The target is a PaRep2b domain-containing protein from an unclassified Pyrobaculum, possibly just one domain of it.

Target sequence: MVKVIGGGAEFDVDRGGKKLLRIKITAEVDGVKSDYTITYGRYGTNAALGFAVARADAPGGREADAERFAAVIKAIRGEEPRIRRKSEGAIELVYGRGHLDGFKRFAELADAIEKWLEETSSR

Starting minibinder: NEEEKRRKKEMVEEEYKKILEKYKGKLTEEQKQDLKQVGENLAGSDRKLTREDIADLFEFVVEEMLSQ

All structures and effects on binding described here are computed, not measured.

## Variant 1

Problem: Each variant is built on and compared with the template, the best design so far. Binder Glu64, in helix 3, rests against target Gly96 and Arg97 and hydrogen-bonds to the backbone of Arg97 and Gly98. What does p.Glu64Gln do?

Solution: It gives a poorer predicted binder and is dropped. Gln64 only grazes those residues. A charged carboxylate probably suits the backbone at the start of this target helix better than a neutral amide does.

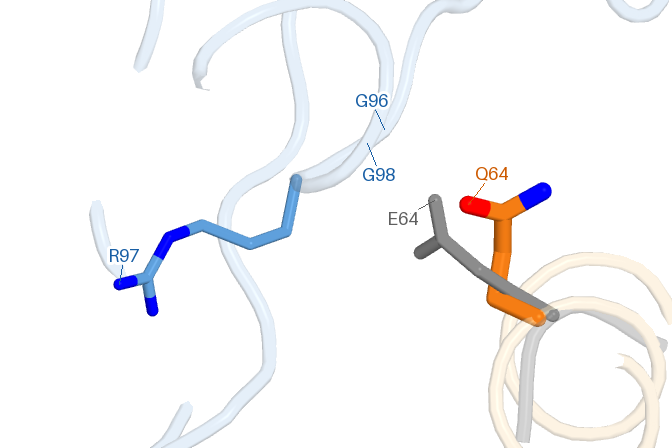
The p.Glu64Gln edit beside target Gly96, Arg97 and Gly98, with the old side chain gray, the new one orange and the target blue. These views use one predicted model apiece and draw its polar contacts as dashes; only those that persist from model to model count as bonds in the text.

## Variant 2

Problem: Binder Leu42, in helix 2, leans on target Tyr43. Binder loop residue Asp46 hydrogen-bonds to the target's Arg15 backbone and touches the similarly charged Asp14. How do p.Leu42Met and p.Asp46Ser fare together?

Solution: The variant is a much poorer predicted binder. Met42 still meets Tyr43, and Ser46 trades the Arg15 bond for one to Asp14. Removing the apparent repulsion is not enough, and neither edit can be singled out.

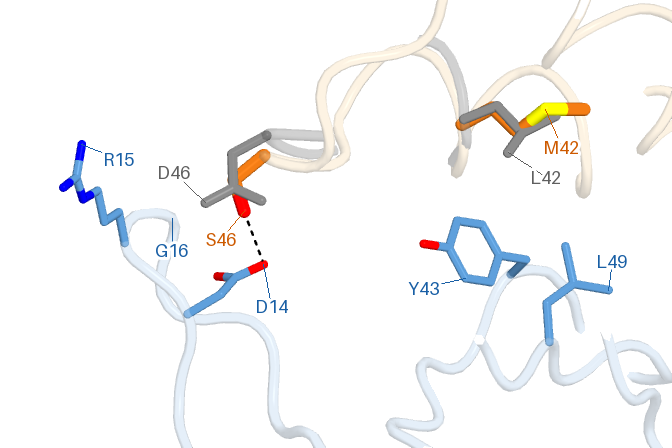
Edits p.Leu42Met and p.Asp46Ser with target Asp14, Arg15 and Tyr43.

## Variant 3

Problem: In helix 2, binder Gln37 touches target Gly44 and hydrogen-bonds to the side chain and backbone of Thr45. What follows from p.Gln37Lys?

Solution: Predicted binding is about the same, and the template stays. Lys37 keeps only the Gly44 contact, but binder Asp34 shifts to bond with the target backbone at Thr45 and Asn46, which may compensate.

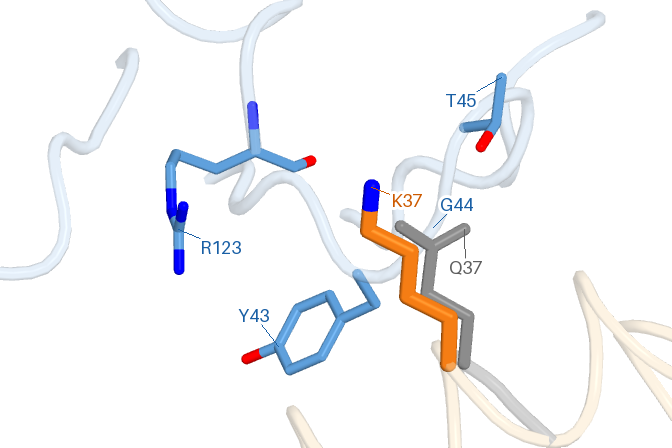
The p.Gln37Lys edit near target Gly44 and Thr45.

## Variant 4

Problem: In helix 3, binder Asp53 forms salt bridges with target Arg84 and Lys86, and binder Glu63 with Arg82. What happens with p.Asp53Met and p.Glu63Ile?

Solution: A much poorer predicted binder results. Met53 lies against Arg84 and Lys86, while Ile63 hardly reaches Arg82. Losing charge pairing with this basic patch is a likely cause, though each edit's share is unknown.

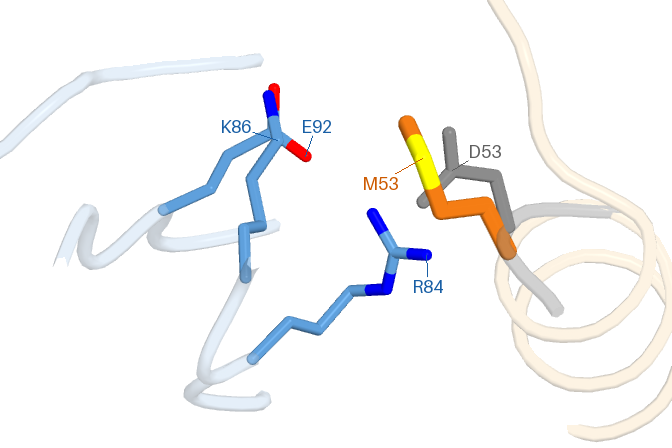
The p.Asp53Met edit with target Arg84 and Lys86.

## Variant 5

Problem: Binder Asp34, in helix 2, hydrogen-bonds to target Asn46. What is the effect of p.Asp34Glu?

Solution: This is a better predicted binder and becomes the template. Glu34 nestles against target Gly44, Thr45 and Asn46 and bonds to the backbone from Thr45 through Ala47, while binder Gln37 leaves Gly44. The extra methylene apparently lets the carboxylate reach farther into the loop.

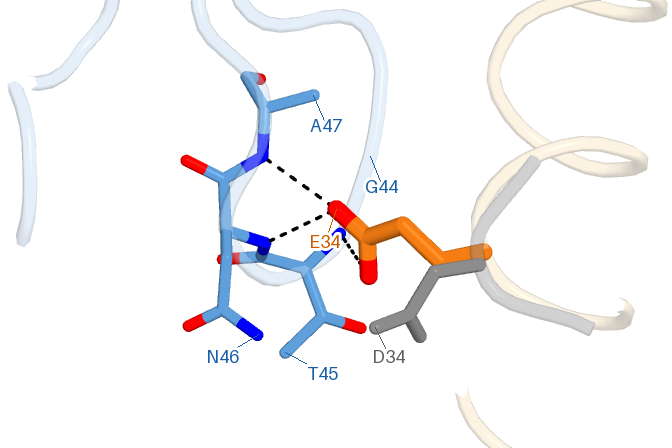
The p.Asp34Glu edit at the target loop from Gly44 to Ala47.

## Variant 6

Problem: Binder Glu59, in helix 3, only brushes target Arg82. How does p.Glu59Asp compare?

Solution: It is an equivalent predicted binder and is not kept. Asp59 gains a salt bridge to Arg82, perhaps adding little because binder Asp56 and Glu63 already pair with that arginine.

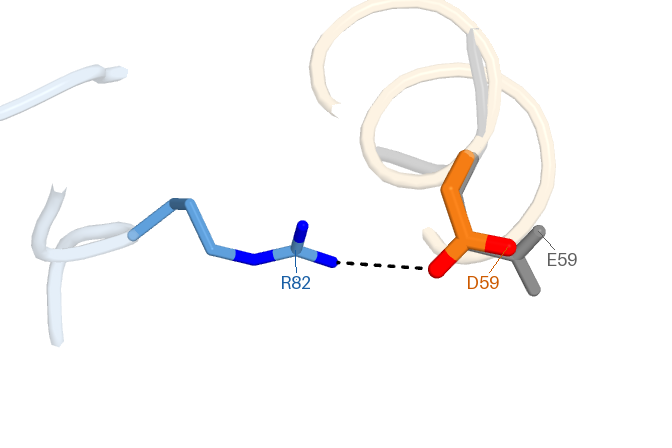
The p.Glu59Asp edit beside target Arg82.

## Variant 7

Problem: Binder Asp53 pairs with target Arg84 and Lys86. What does p.Asp53Glu change?

Solution: Predicted binding hardly moves, so Asp53 stays. Glu53 keeps the Lys86 salt bridge and touches Arg84 without bridging to it. Either acid seems adequate here.

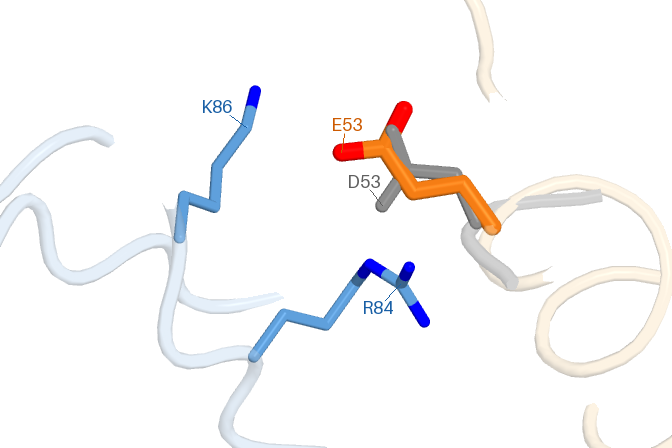
The p.Asp53Glu edit with target Arg84 and Lys86.

## Variant 8

Problem: Binder Glu63 makes a salt bridge to target Arg82. What comes of p.Glu63Trp?

Solution: The variant is a comparable predicted binder and is set aside. Trp63 loses the bridge and just skims target Glu79. That bridge appears dispensable, which hints, without proving it, that the edit at 53 mattered more in variant 4.

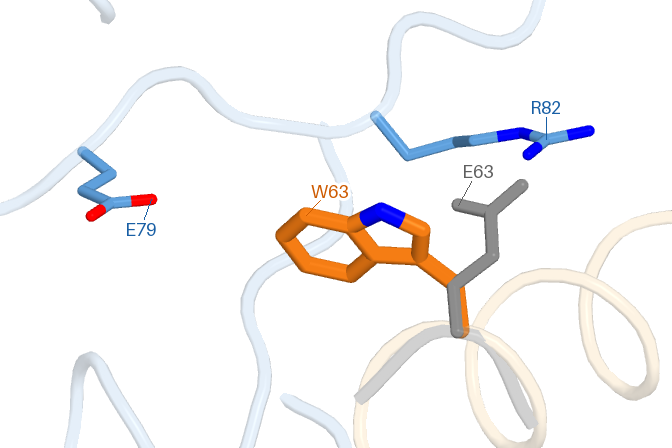
The p.Glu63Trp edit near target Glu79 and Arg82.

## Variant 9

Problem: Binder Glu2, in helix 1, has no lasting contact with the target. What does p.Glu2Arg do?

Solution: Predicted binding is essentially unchanged, as is the template. Arg2 also stays off the target, probably too distant for its charge to matter.

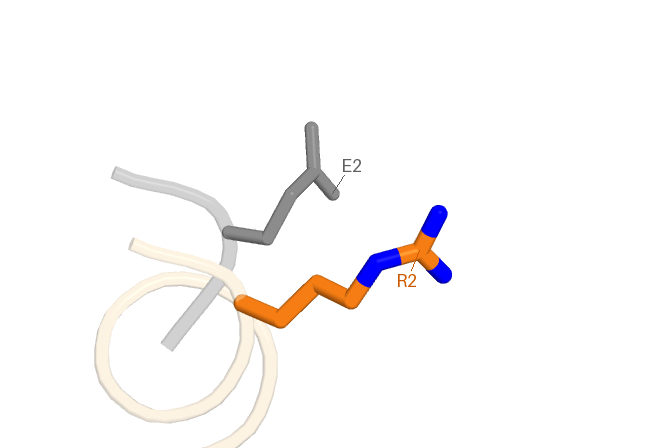
The p.Glu2Arg edit, with no target residue close enough to draw.

## Variant 10

Problem: Binder loop residue Ser45 grazes target Tyr43, and binder Val61, in helix 3, grazes Ala47 and Leu49. How do p.Ser45Trp and p.Val61Phe fare?

Solution: Together they make a much poorer predicted binder. Both rings press on target Tyr43 and Leu49, with Trp45 also reaching Phe51 and Phe61 reaching Ala47 and Ala48. Despite the added contact, either or both may crowd the interface; binder Gln37 loses its bond to the Thr45 side chain.

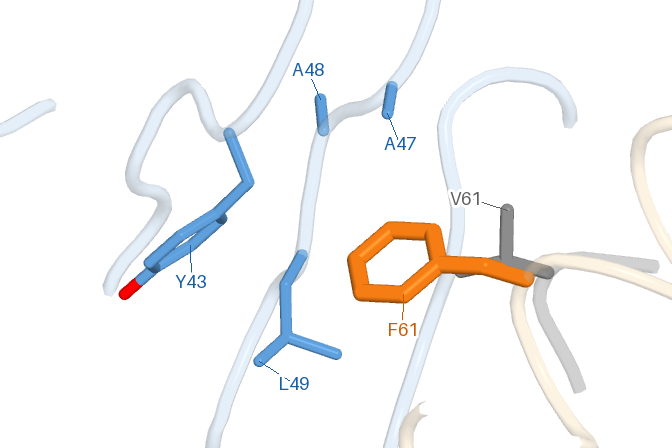
The p.Val61Phe edit among target Tyr43, Ala47, Ala48 and Leu49.

## Variant 11

Problem: Binder Val38, in helix 2, touches target Tyr43 and shares a backbone hydrogen bond with it, while binder Ser45 lightly contacts the same tyrosine. What about p.Val38Ile with p.Ser45His?

Solution: Here the result is a far poorer predicted binder. His45 hydrogen-bonds to Tyr43 and Ile38 reaches target Ala47, but the backbone bond disappears and binder Glu34 fits its loop less closely. Added bulk at either position may displace helix 2.

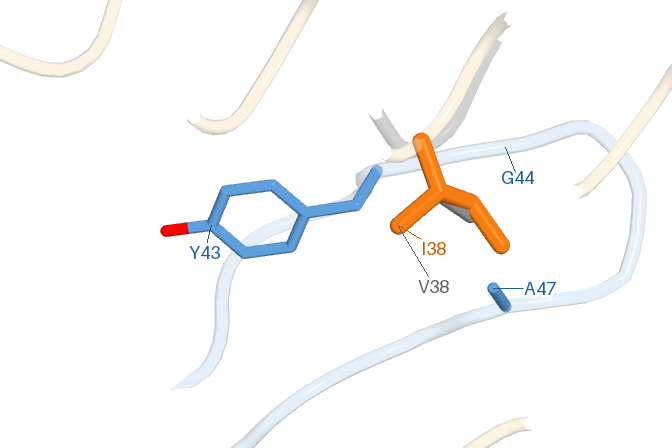
The p.Val38Ile edit with target Tyr43, Gly44 and Ala47.

## Variant 12

Problem: Binder Lys17, in helix 1, makes no sustained target contact, and binder Gln37 hydrogen-bonds to target Thr45. What do p.Lys17Pro and p.Gln37Lys yield?

Solution: They yield a better predicted binder, and both enter the template. Lys37 touches target Gly44 and bonds to Thr45, while Pro17 stays off the target. The lysine alone was neutral before Glu34 arrived, so the gain could come from either edit or their context; the contacts do not settle it.

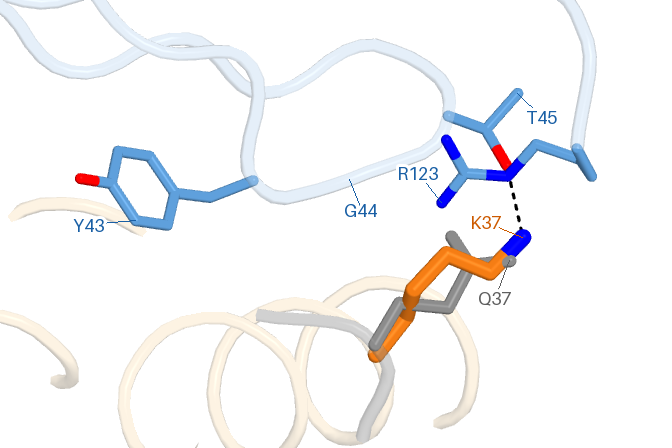
The p.Gln37Lys edit beside target Tyr43, Gly44 and Thr45.

## Variant 13

Problem: Neither Gln33 nor Gly44 of binder helix 2 consistently touches the target. What follows from p.Gln33Lys and p.Gly44Asp?

Solution: This is a similar predicted binder and is not adopted. Neither new side chain engages the target, which likely explains the tolerance.

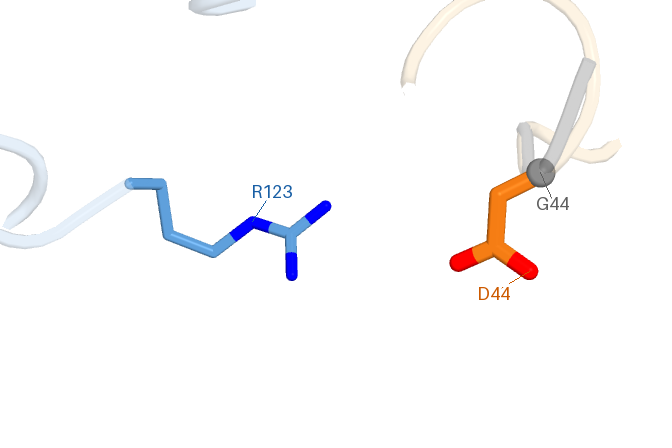
The p.Gly44Asp edit with target Arg123.

## Variant 14

Problem: Binder Glu34 sits against target Gly44 and Thr45 and bonds to the backbone from Thr45 through Ala47. What is the effect of p.Glu34Gln?

Solution: The amide makes for a poorer predicted binder. Gln34 merely brushes Asn46, binder Lys37 lets go of the loop, and binder Val38 loses its backbone bond to target Tyr43. Since glutamine matches glutamate in length, this site seems to need charge as well as reach.

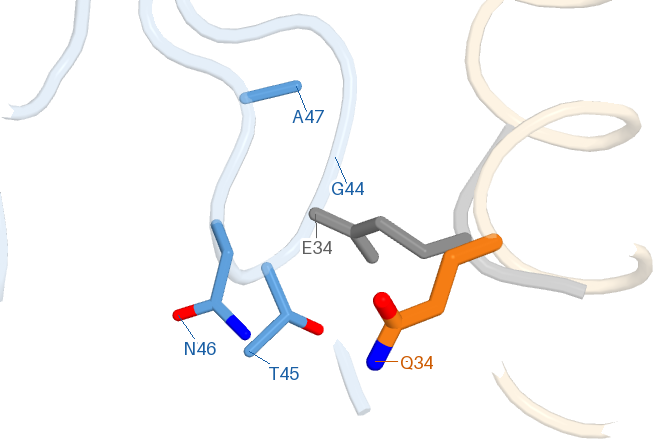
The p.Glu34Gln edit at target Gly44 through Ala47.

## Variant 15

Problem: Binder Lys37 contacts target Gly44 and Thr45, and binder Glu52, in helix 3, skims Arg84. How do p.Lys37Pro and p.Glu52Arg compare with the template?

Solution: The pair gives a poorer predicted binder. Pro37 scarcely touches target Tyr43, Arg52 scarcely touches Arg85, and binder Glu34 loses part of its hold. Proline may distort helix 2, or arginine may be repelled by the basic patch.

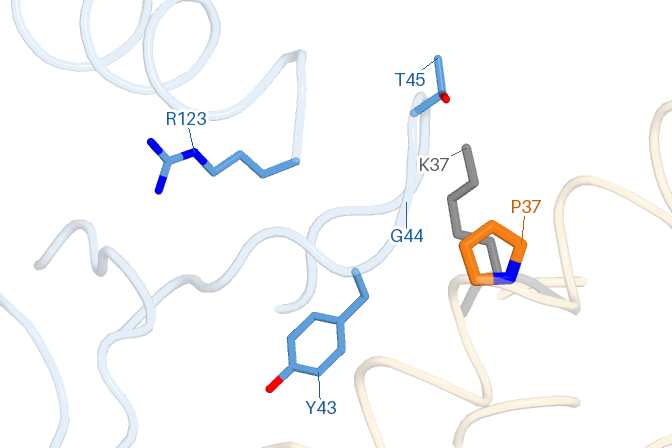
The p.Lys37Pro edit near target Tyr43, Gly44 and Thr45.

## Variant 16

Problem: Binder Asn41, in helix 2, lies against target Tyr43 and bonds to its backbone; binder Glu59 brushes Arg82. What happens with p.Asn41Asp and p.Glu59Asp?

Solution: Predicted binding stays about level, and neither is kept. Asp41 bonds to the target's Gly44 backbone instead, and Asp59 bridges to Arg82. These gains may offset hydrogen bonds lost by binder Lys37 and Val38.

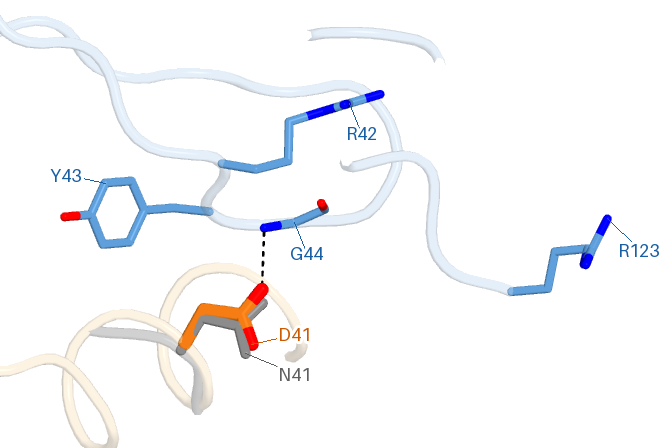
The p.Asn41Asp edit with target Tyr43 and Gly44.

## Variant 17

Problem: Binder loop residue Arg47 rests on target Phe51 and forms a salt bridge with Glu92. What does p.Arg47Leu do?

Solution: It leaves an equivalent predicted binder, so Arg47 remains. Leu47 lies against target Tyr43 and Phe51, and this hydrophobic contact plausibly makes up for the missing bridge.

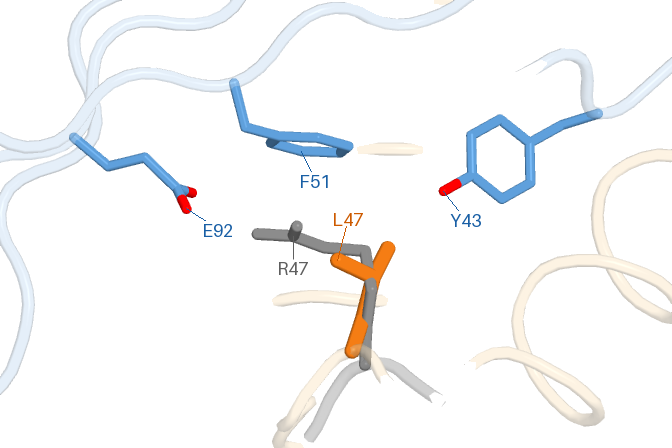
The p.Arg47Leu edit among target Tyr43, Phe51 and Glu92.

## Variant 18

Problem: Binder Glu34 grips the target loop from Gly44 to Ala47, and binder Arg47 meets Phe51 and Glu92. What comes of p.Glu34Asp with p.Arg47Glu?

Solution: The outcome is a much poorer predicted binder. Asp34 no longer bonds to Ala47, reversing the edit from variant 5. Glu47 still touches Phe51 but brings negative charge beside Glu92. Both edits may contribute.

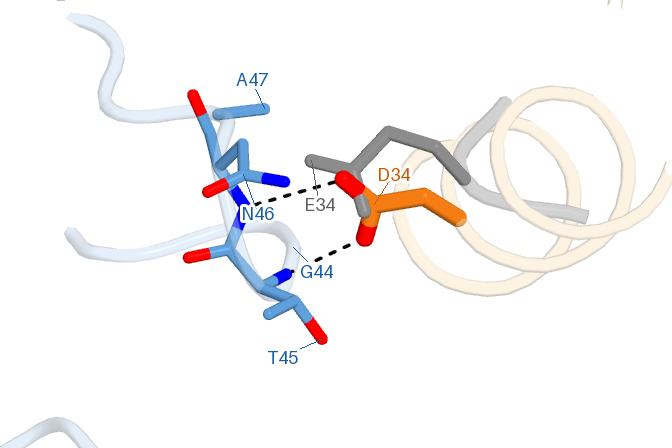
The p.Glu34Asp edit at target Gly44 through Ala47.

## Variant 19

Problem: Binder Lys37 contacts target Gly44 and Thr45, and binder Val38 touches Tyr43 and bonds to its backbone. How do p.Lys37Glu and p.Val38Phe fare?

Solution: They produce a poorer predicted binder. Glu37 bonds to Thr45 and Phe38 reaches target Leu49, but the Tyr43 backbone bond is lost and binder Glu34 slips from Gly44 and Thr45. The ring may be too bulky, or the two glutamates may compete for the loop.

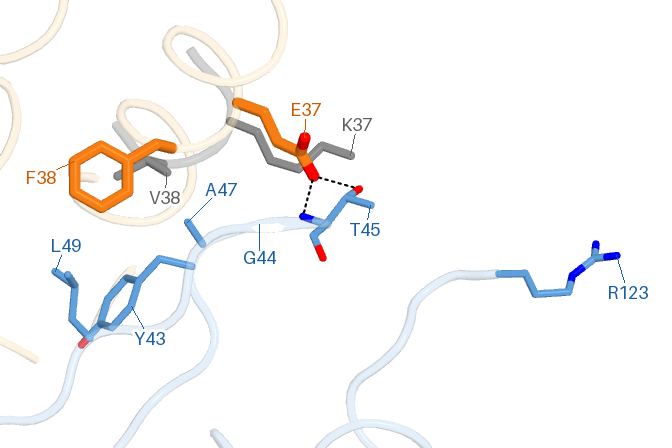
Edits p.Lys37Glu and p.Val38Phe with target Tyr43, Gly44, Thr45 and Leu49.

## The resulting design

The best design is variant 12, carrying p.Lys17Pro, p.Asp34Glu and p.Gln37Lys. It is a better predicted binder than the start, with a confidently modelled interface.

Final sequence: NEEEKRRKKEMVEEEYPKILEKYKGKLTEEQKQELKKVGENLAGSDRKLTREDIADLFEFVVEEMLSQ

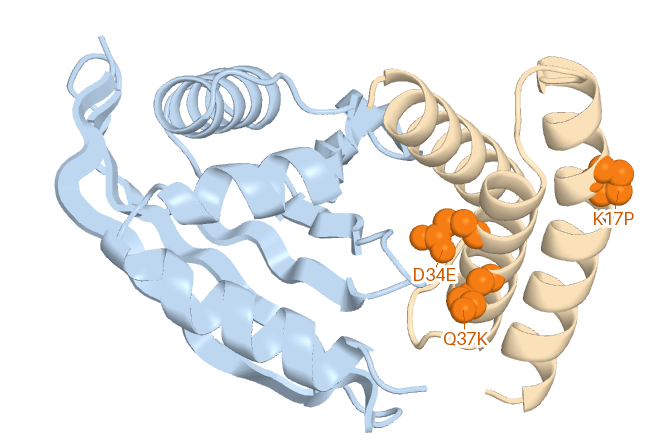
The final complex, with the target pale blue, the binder pale orange and side chains that differ from the start as orange spheres.

The predictions favor glutamates at binder positions 34 and 64, bonded to the target backbone at Thr45 to Ala47 and at Arg97 and Gly98. Glutamine does worse at both, and aspartate does worse at 34.

Between these anchors, binder Val38, Asn41 and Leu42 surround target Tyr43, with Lys37 on the adjoining loop. Binder Leu57 and Phe60, never varied, cover the hydrophobic surface of target Leu49, Phe51 and Val94. Binder Asp53 and Asp56 pair with the target's Arg82, Arg84 and Lys86 patch; either acid serves at 53, and the charge at 63 appears optional. Position 47 accepts arginine or leucine against target Phe51.

On the less certain evidence of paired edits, the predictions argue against extra bulk at binder positions 38, 45 and 61, proline at 37, an acid at 47 and losing the acid at 53.